The surface this binder covers on its target, a DUF4240 domain-containing protein from Actinomycetes, has two main parts. One is a loop rich in serine and leucine that leads into a helix. The other is a helical face that mixes aromatic rings with glutamates, with an acidic loop nearby.

Target sequence: MEKAGESVEERFAHRQLTRKEQALMNDHEFWALVSLARRDPPATDQAAFAPLEEELARRGEAEIKEFEDILAQRLYDLDRSELAAVPSAATGLPLSSDSLLYYRAAVVLAGEQAYRSVLEDPEKFGSSTGTGGPEAEFLLYVAQHAYENSTGKEWEHVSPVDYETGSNPAGWS

Starting minibinder, 67 residues in three helices: NRLIEIADELLGFVFDAIDELIALIIVAREGGGAESAQRLRSTPKFREEHYPSHEAIRQRVRELLAQ

The two are predicted to dock like this:
Amino acid sequence: MEKAGESVEERFAHRQLTRKEQALMNDHEFWALVSLARRDPPATDQAAFAPLEEELARRGEAEIKEFEDILAQRLYDLDRSELAAVPSAATGLPLSSDSLLYYRAAVVLAGEQAYRSVLEDPEKFGSSTGTGGPEAEFLLYVAQHAYENSTGKEWEHVSPVDYETGSNPAGWS
Amino acid sequence: NRLIEIADELLGFVFDAIDELIALIIVAREGGGAESAQRLRSTPKFREEHYPSHEAIRQRVRELLAQ
Repeated sequence: MEKAGESVEERFAHRQLTRKEQALMNDHEFWALVSLARRDPPATDQAAFAPLEEELARRGEAEIKEFEDILAQRLYDLDRSELAAVPSAATGLPLSSDSLLYYRAAVVLAGEQAYRSVLEDPEKFGSSTGTGGPEAEFLLYVAQHAYENSTGKEWEHVSPVDYETGSNPAGWS
Repeated sequence: NRLIEIADELLGFVFDAIDELIALIIVAREGGGAESAQRLRSTPKFREEHYPSHEAIRQRVRELLAQ
């Protein structure tokens, strides 16, 4: 009876799905999505993020949540005292906790090479900060906007990590 | 425009403090404290709701400095 239990094929399919949950959106796909919001020179308004929000909405709820989880992880990996200690290249001043978050978002928005360069060498964080303030804060809103605008439901998704400044124990030793 | 850049970064500390105060007032009505306030101000809805007031202040400061 098909309803009484799982076949071997169903168990393998179930196990493969579990293994692939972390890889549904690969690194190339994530960075390609982020690039939809990138501008040269960097955008100063929310409109630059509309193409990314629209594409995520087209892909659906699972992809929206996956994008948010990957974004949160990338920001979490940059949540380190070494970055917080780097003075702004423009001013020589330290950054507030929220500004640190928004400039970490700017590093992600700048793309994979910029992201990995800062991750490997925190001193480059200062050269990645823009002049005129934290312009990448809207990247944090993209998944919620895409979800709520396309489904009409309230965004309640919680990522595996908290990307707020100071939340990564390994980064603050 | 070094003065503008300095002002923008100092305003970051001001905005962090203002947002924390607002969040504390909101959660205190329901018996919440600093942990609840941090969770509230860490939501995209809260950040987006307060962005226009931050931007208005930045624009005014930039106008005064651009003379």

The binder's first helix lies along target residues S88 to D98, its second reaches target D98 and E164, and its third faces the target helix running from E137 to H145. Every structure and every verdict on binding here comes from computation, with no experimental measurement behind it. Each candidate is made from the reference, the best design so far, and judged against it.

Problem: What does reversing a charge on the binder's first helix, R29E, do to the starting design?

Solution: The candidate underperforms in silico and is set aside. Neither arginine nor glutamate holds a steady contact with the target here. Elsewhere, binder I6 loses its packing against target L93, as does binder P44 against target Y141, though the contacts do not explain why.

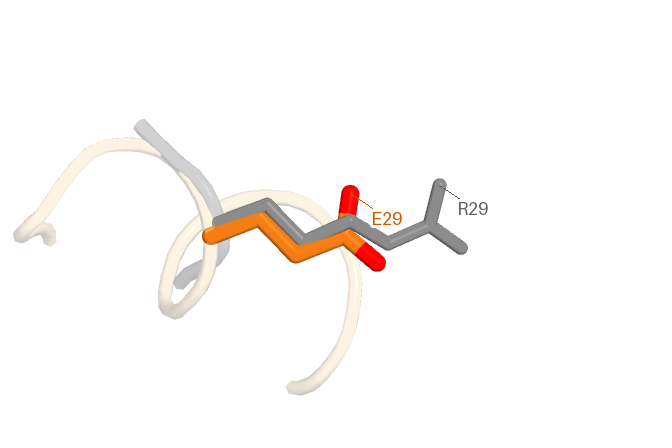
R29E, with the old side chain gray and the new one orange; target residues, blue in close-ups, are too distant to appear. These views use one predicted model apiece and draw its polar contacts as dashes; the text follows the consensus of the predictions, so the two can differ.

Problem: Do two substitutions that preserve charge, D8E/E48D on the first and third helices, make a difference?

Solution: Yes, the pair underperforms by a wide margin. In the reference, binder D8 has no lasting partner on the target, whereas E48 hydrogen-bonds to target Q46 and H145 and rests against Y141 and H145. The candidate cannot be placed reliably on the target. Shortening E48 is the likelier cause, but this pair alone cannot establish that.

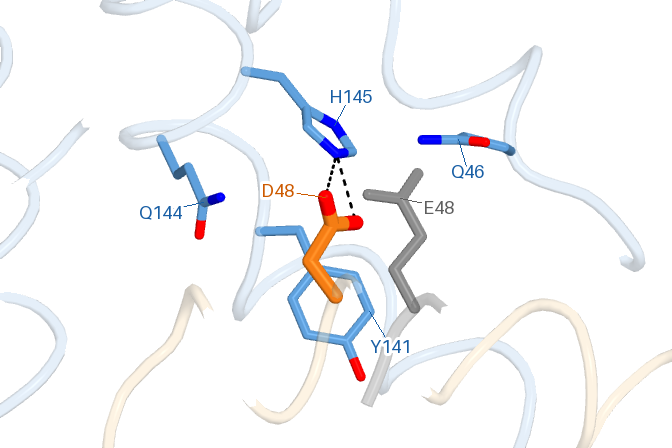
E48D beside target Q46, Y141, Q144 and H145.

Problem: How does Y51R, exchanging a ring for a positive charge on the third helix, fare?

Solution: It outperforms the starting design in silico and becomes the reference. The tyrosine lies against target E137 and F138. Arginine keeps that packing and adds a salt bridge to E137 and a hydrogen bond to the backbone of target P134. Its long stem apparently stands in for the ring while its tip complements an acidic patch.

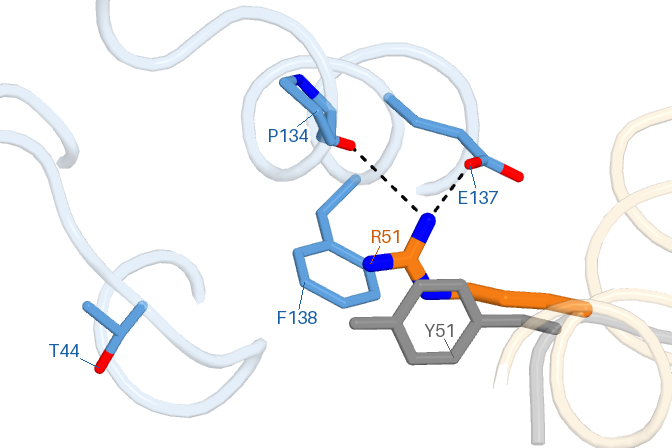
Y51R with target P134, E137 and F138.

Problem: With R51 in place, what follows from L64R, near the end of the third helix?

Solution: This candidate falls far below the reference, so leucine stays. Neither side chain steadily touches the target, yet the binder shifts position. Binder E9 and S42 gain hydrogen bonds to target S99 and D162, respectively, and binder K45 settles against target Q144. Meanwhile, binder E9 stops packing against target T91, and binder D16 loses its packing and backbone hydrogen bond with target D98. The leucine may help hold the binder's helices together, a job poorly suited to a charge.

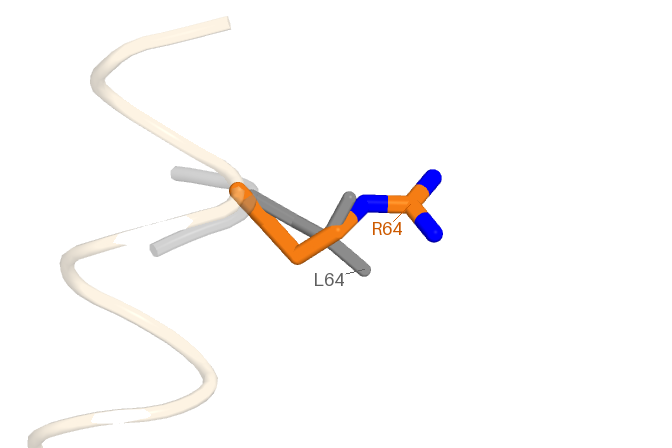
L64R, with the old binder overlaid on the new pose and no target residue near enough to draw.

Problem: What happens when E9M replaces an acid on the first helix with a nonpolar chain?

Solution: The design underperforms in silico. Glutamate hydrogen-bonds to target S88 and leans on T91; methionine keeps T91 and reaches target L95 but gives up the hydrogen bond. The added nonpolar contact seems not to repay the lost polar one.

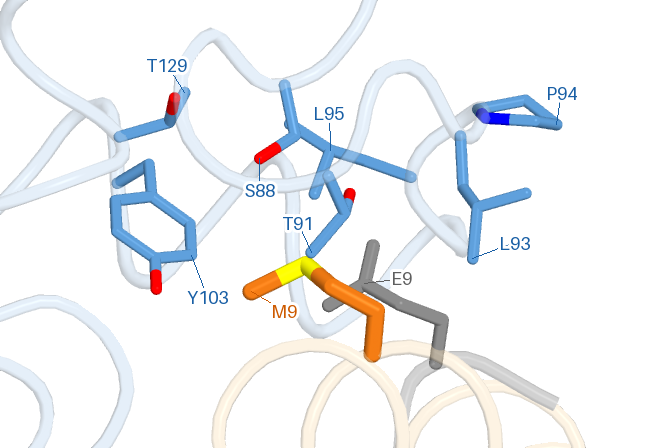
E9M among target residues including S88, T91 and L95.

Problem: One helical turn earlier, how does E5L compare with the reference?

Solution: The two come out about level, and E5 is retained. Glutamate and leucine both merely graze target A90 and T91, which suggests that neither side chain contributes much at this rim of the interface.

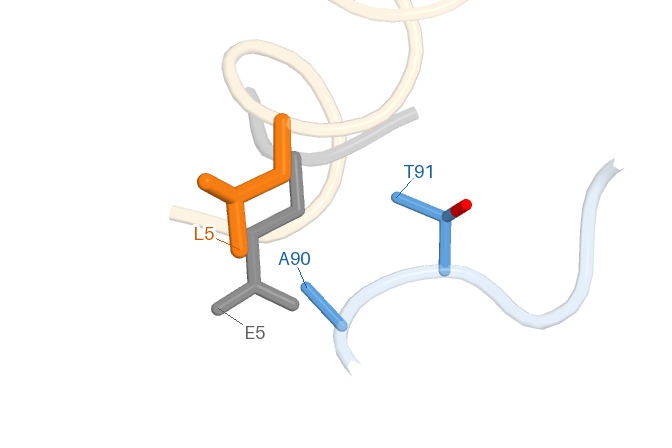
E5L next to target A90 and T91.

Problem: What does E48D do on its own?

Solution: It underperforms severely, leaving no dependable model of the complex. Aspartate keeps the charge but is one carbon shorter, so it probably cannot reproduce the glutamate's hydrogen bonds to target Q46 and H145 or its packing against Y141 and H145. This substitution would be enough to account for the earlier D8E/E48D result.

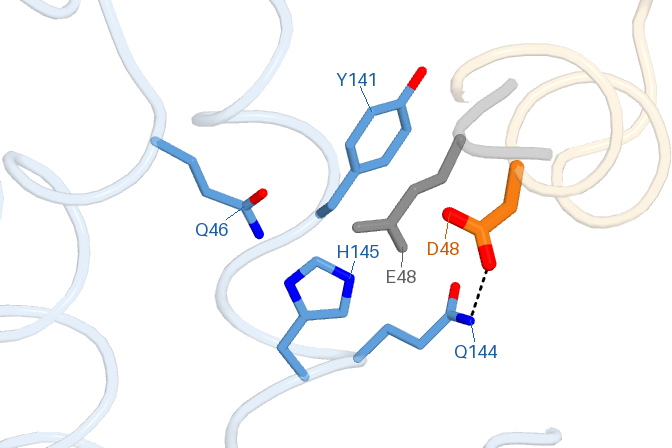
E48D alone, with target Q46, Y141, Q144 and H145.

Problem: Does Q38K, adding a positive charge to the second helix, change the standing?

Solution: The result is essentially a tie, and the reference keeps Q38. Glutamine only brushes target E164, while lysine forms a salt bridge with target D162 and a hydrogen bond with S167. These contacts bring no clear benefit, perhaps because exposed polar groups are already well served by water.

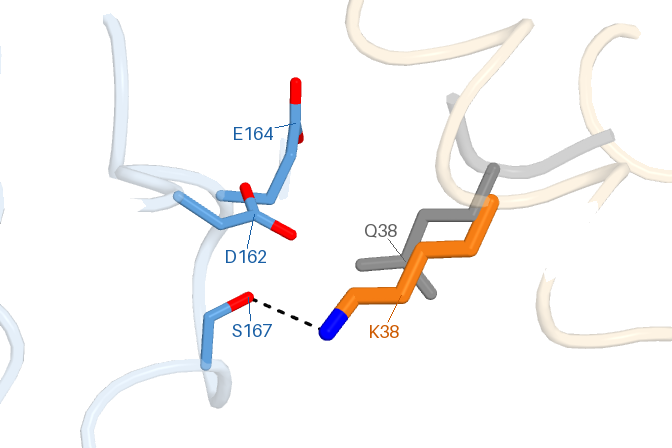
Q38K near target D162, E164 and S167.

Problem: What comes of E9D/R47E, which shortens an acid on the first helix and reverses a charge on the third?

Solution: The candidate greatly underperforms in silico, and its placement on the target is uncertain. In the reference, binder E9 engages target S88 and T91. Binder R47 forms salt bridges with target D98 and E164, hydrogen-bonds to Y102 and lies against Y141. A glutamate between those acids would be expected to repel them, although the two substitutions are not separated here.

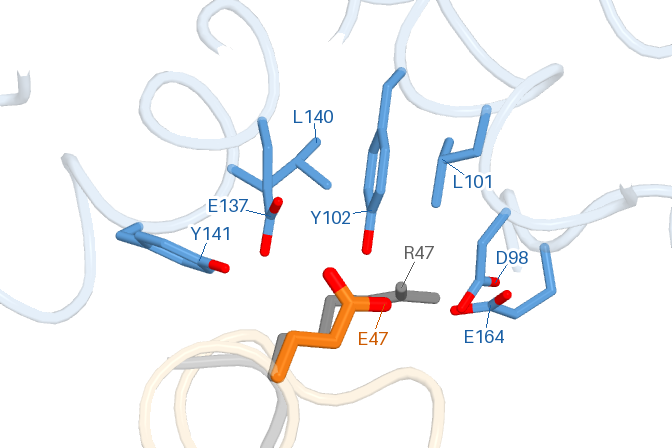
R47E overlaid on the earlier design's pose, with target D98, Y102, Y141 and E164.

Problem: G12Q puts a side chain where the first helix has none. How does the design respond?

Solution: It outperforms the reference, and Q12 is carried forward alongside R51. Glycine makes only glancing contact with target S96, whereas glutamine fits against target D98 and S99. It plausibly fills unused space, and replacing a flexible glycine may also steady the helix.

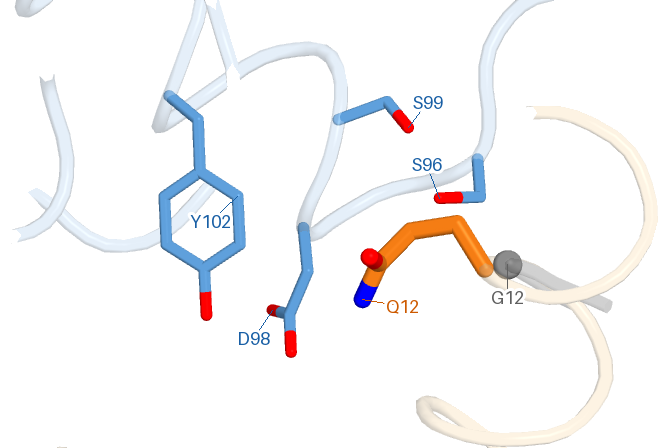
G12Q with target S96, D98, S99 and Y102.

Problem: A turn farther along, what is the effect of the large aromatic substitution D16W?

Solution: The candidate underperforms heavily. Although binder D16 sits near the like charge of target D98, it packs against that residue and hydrogen-bonds to target S96 and the backbone of S97 and D98. Tryptophan only skims S97 and D98, and a new hydrogen bond from binder R2 to the backbone of target A90 does not compensate. The aspartate probably caps the start of the target helix, where free backbone NH groups suit a small acceptor.

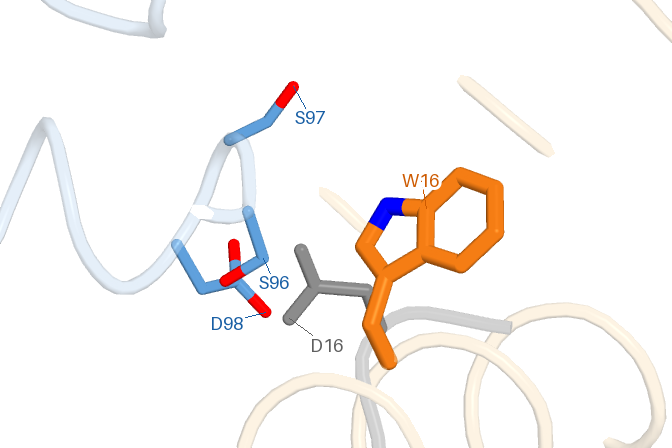
D16W beside target S96, S97 and D98.

Problem: Where does I6V/K45F land, with a smaller side chain on the first helix and a ring on the third?

Solution: It lands far behind the reference in silico. Binder I6 rests on target A90 in the current reference, and valine rests on target T91 instead. Binder K45 makes a backbone hydrogen bond to target Q144, which phenylalanine scarcely contacts. Either the altered packing or the lost bond could matter, and neither substitution is kept.

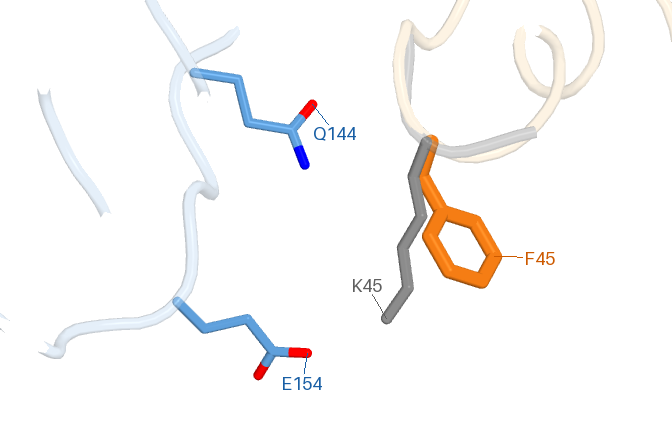
K45F with target Q144 and E154.

Problem: How does the third helix take R47W, made with no other substitution?

Solution: The design underperforms drastically, and no trustworthy bound arrangement emerges. Tryptophan could in principle lie against target Y141, but it has no charge with which to replace arginine's salt bridges to target D98 and E164, and the hydrogen bond to Y102 is also at risk. Bulk alone appears insufficient here.

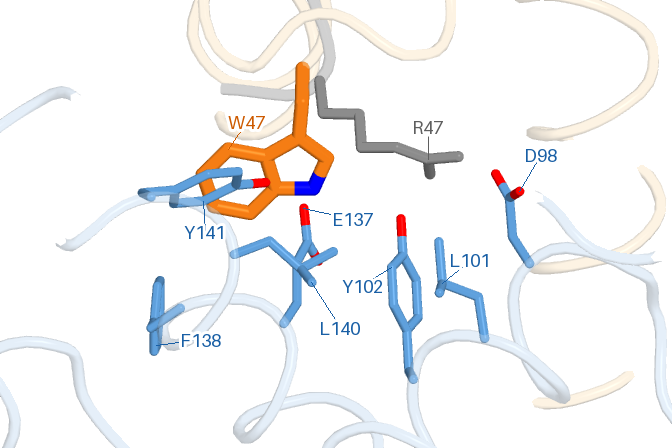
R47W superimposed on the earlier design's pose, amid target D98, Y102, E137 and Y141.

Problem: What does a branched hydrophobic side chain, R51I, do one turn along that helix?

Solution: It underperforms the reference. Arginine at this stage forms salt bridges with target E135 and E137 and packs against E137 and F138. Isoleucine touches target E137 and Y141 but pairs with no charge, and the backbone hydrogen bond from binder K45 to target Q144 disappears. Packing alone seems to leave this acidic patch underused.

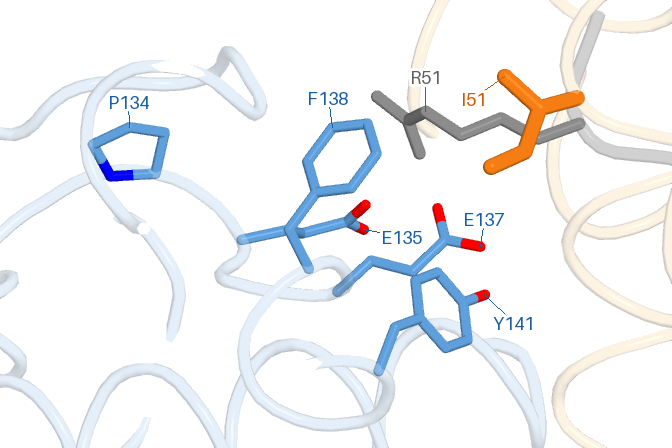
R51I facing target E135, E137, F138 and Y141.

Problem: Suppose E9R/K45L reverses a charge on the first helix and removes one from the third. What is predicted?

Solution: A large drop is predicted, with no reliable placement of the binder. In the reference, binder E9 now hydrogen-bonds to target S99 and Y103 while touching T91, and binder K45 has its backbone bond to target Q144. Arginine cannot accept hydrogen bonds as glutamate does, which may contribute, but the leucine's share is unknown.

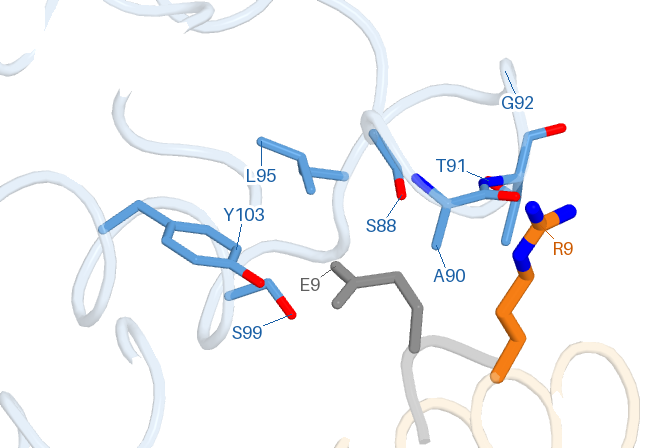
E9R laid onto the earlier design's pose, with target S88, T91, S99 and Y103.

Problem: What if both of these third-helix arginines change to other polar residues, as R47Q/R51K?

Solution: The pair strongly underperforms in silico, and the complex cannot be modelled with confidence. Glutamine lacks the charge that binder R47 offers target D98 and E164. Lysine keeps a charge for target E135 and E137, though without arginine's broad hydrogen-bonding tip. Given R47W, position 47 is the stronger suspect, but R51K is not tested alone.

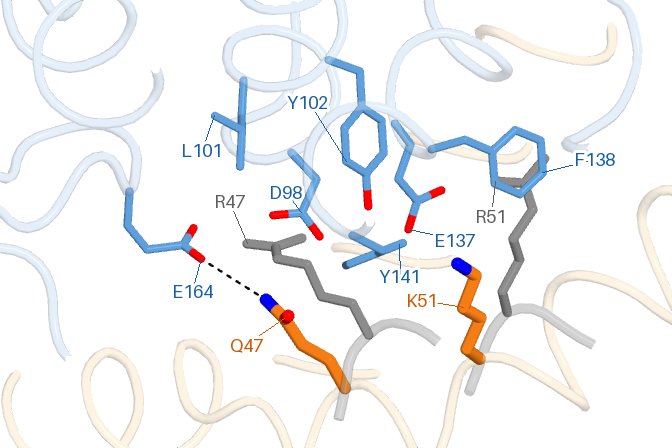
R47Q/R51K with target D98, Y102, E137, F138 and E164.

Problem: How does the small polar substitution R51S measure up?

Solution: Serine underperforms arginine, which stays. It manages a hydrogen bond to target E137 but forfeits the salt bridges to E135 and E137 and the packing against E137 and F138. Binder R2 gains a hydrogen bond to the backbone of target A90 without closing the gap. Together with tyrosine and isoleucine, this suggests that position 51 benefits from reach combined with positive charge.

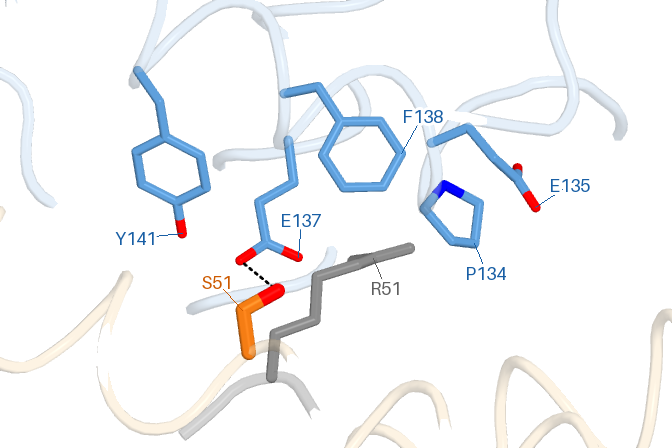
R51S near target P134, E135, E137 and F138.

Problem: On the first helix, E9D/F13Y shortens an acid and adds a hydroxyl to a ring. What results?

Solution: The candidate outperforms in silico and becomes the reference. Binder D9 hydrogen-bonds to target S88, replacing the glutamate's contacts with T91, S99 and Y103. Binder Y13 preserves the phenylalanine's packing against target L95 and S96 and adds a hydrogen bond to the backbone of P94. Farther away, binder R51 regains its bond to the backbone of target P134 but stops packing against E137, and binder R47 stops packing against target Y141. The tyrosine's new bond is an appealing explanation, but the credit belongs to the pair.

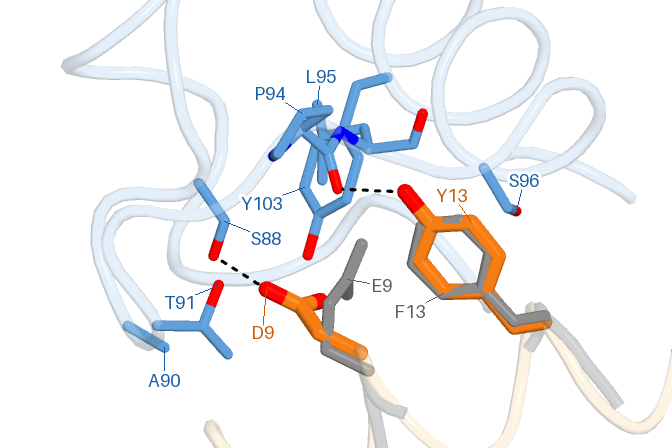
E9D/F13Y along target S88, T91, P94, L95 and S96.

That candidate is the best design overall. Carrying E9D/G12Q/F13Y/Y51R, it far outperforms the starting design in silico, and its interface is predicted with confidence.

Final sequence: NRLIEIADDLLQYVFDAIDELIALIIVAREGGGAESAQRLRSTPKFREEHRPSHEAIRQRVRELLAQ

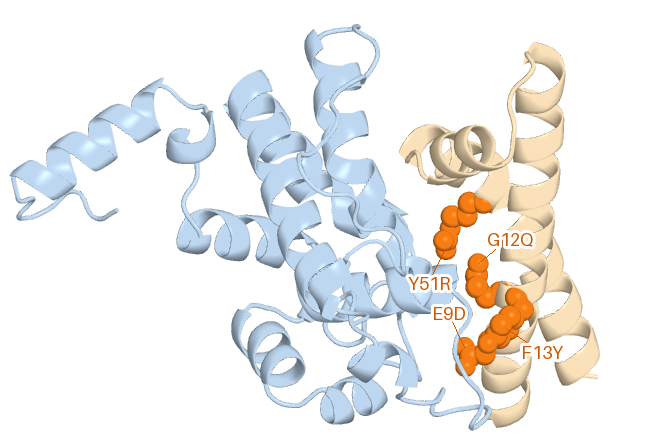
The whole final complex, with the target pale blue, the binder pale orange and the side chains of E9D/G12Q/F13Y/Y51R as orange spheres.

What, then, does this target want from a binder? On the third helix, the predictions favor long, charged side chains: arginine at 47 between target D98 and E164, arginine at 51 against target E137 and F138, and glutamate at 48 reaching target Y141 and H145. On the second helix, binder R41 also pairs with target D98, although no candidate tests it.

On the first helix, they favor aspartate at 16 to meet the backbone of target S97 and D98, and glutamine over glycine at 12 to lie against target D98 and S99. Aspartate at 9 and tyrosine at 13 are favored together, bonding to target S88 and the backbone of P94.

The predictions argue against shortening binder E48, removing the charge at 47 or 51, trading the acids at 9 or 16 for hydrophobic side chains, and combining I6V with K45F. The rim substitutions at 5 and 38 offer no clear computed gain, while R29E and L64R show that even positions away from the target can weaken predicted binding.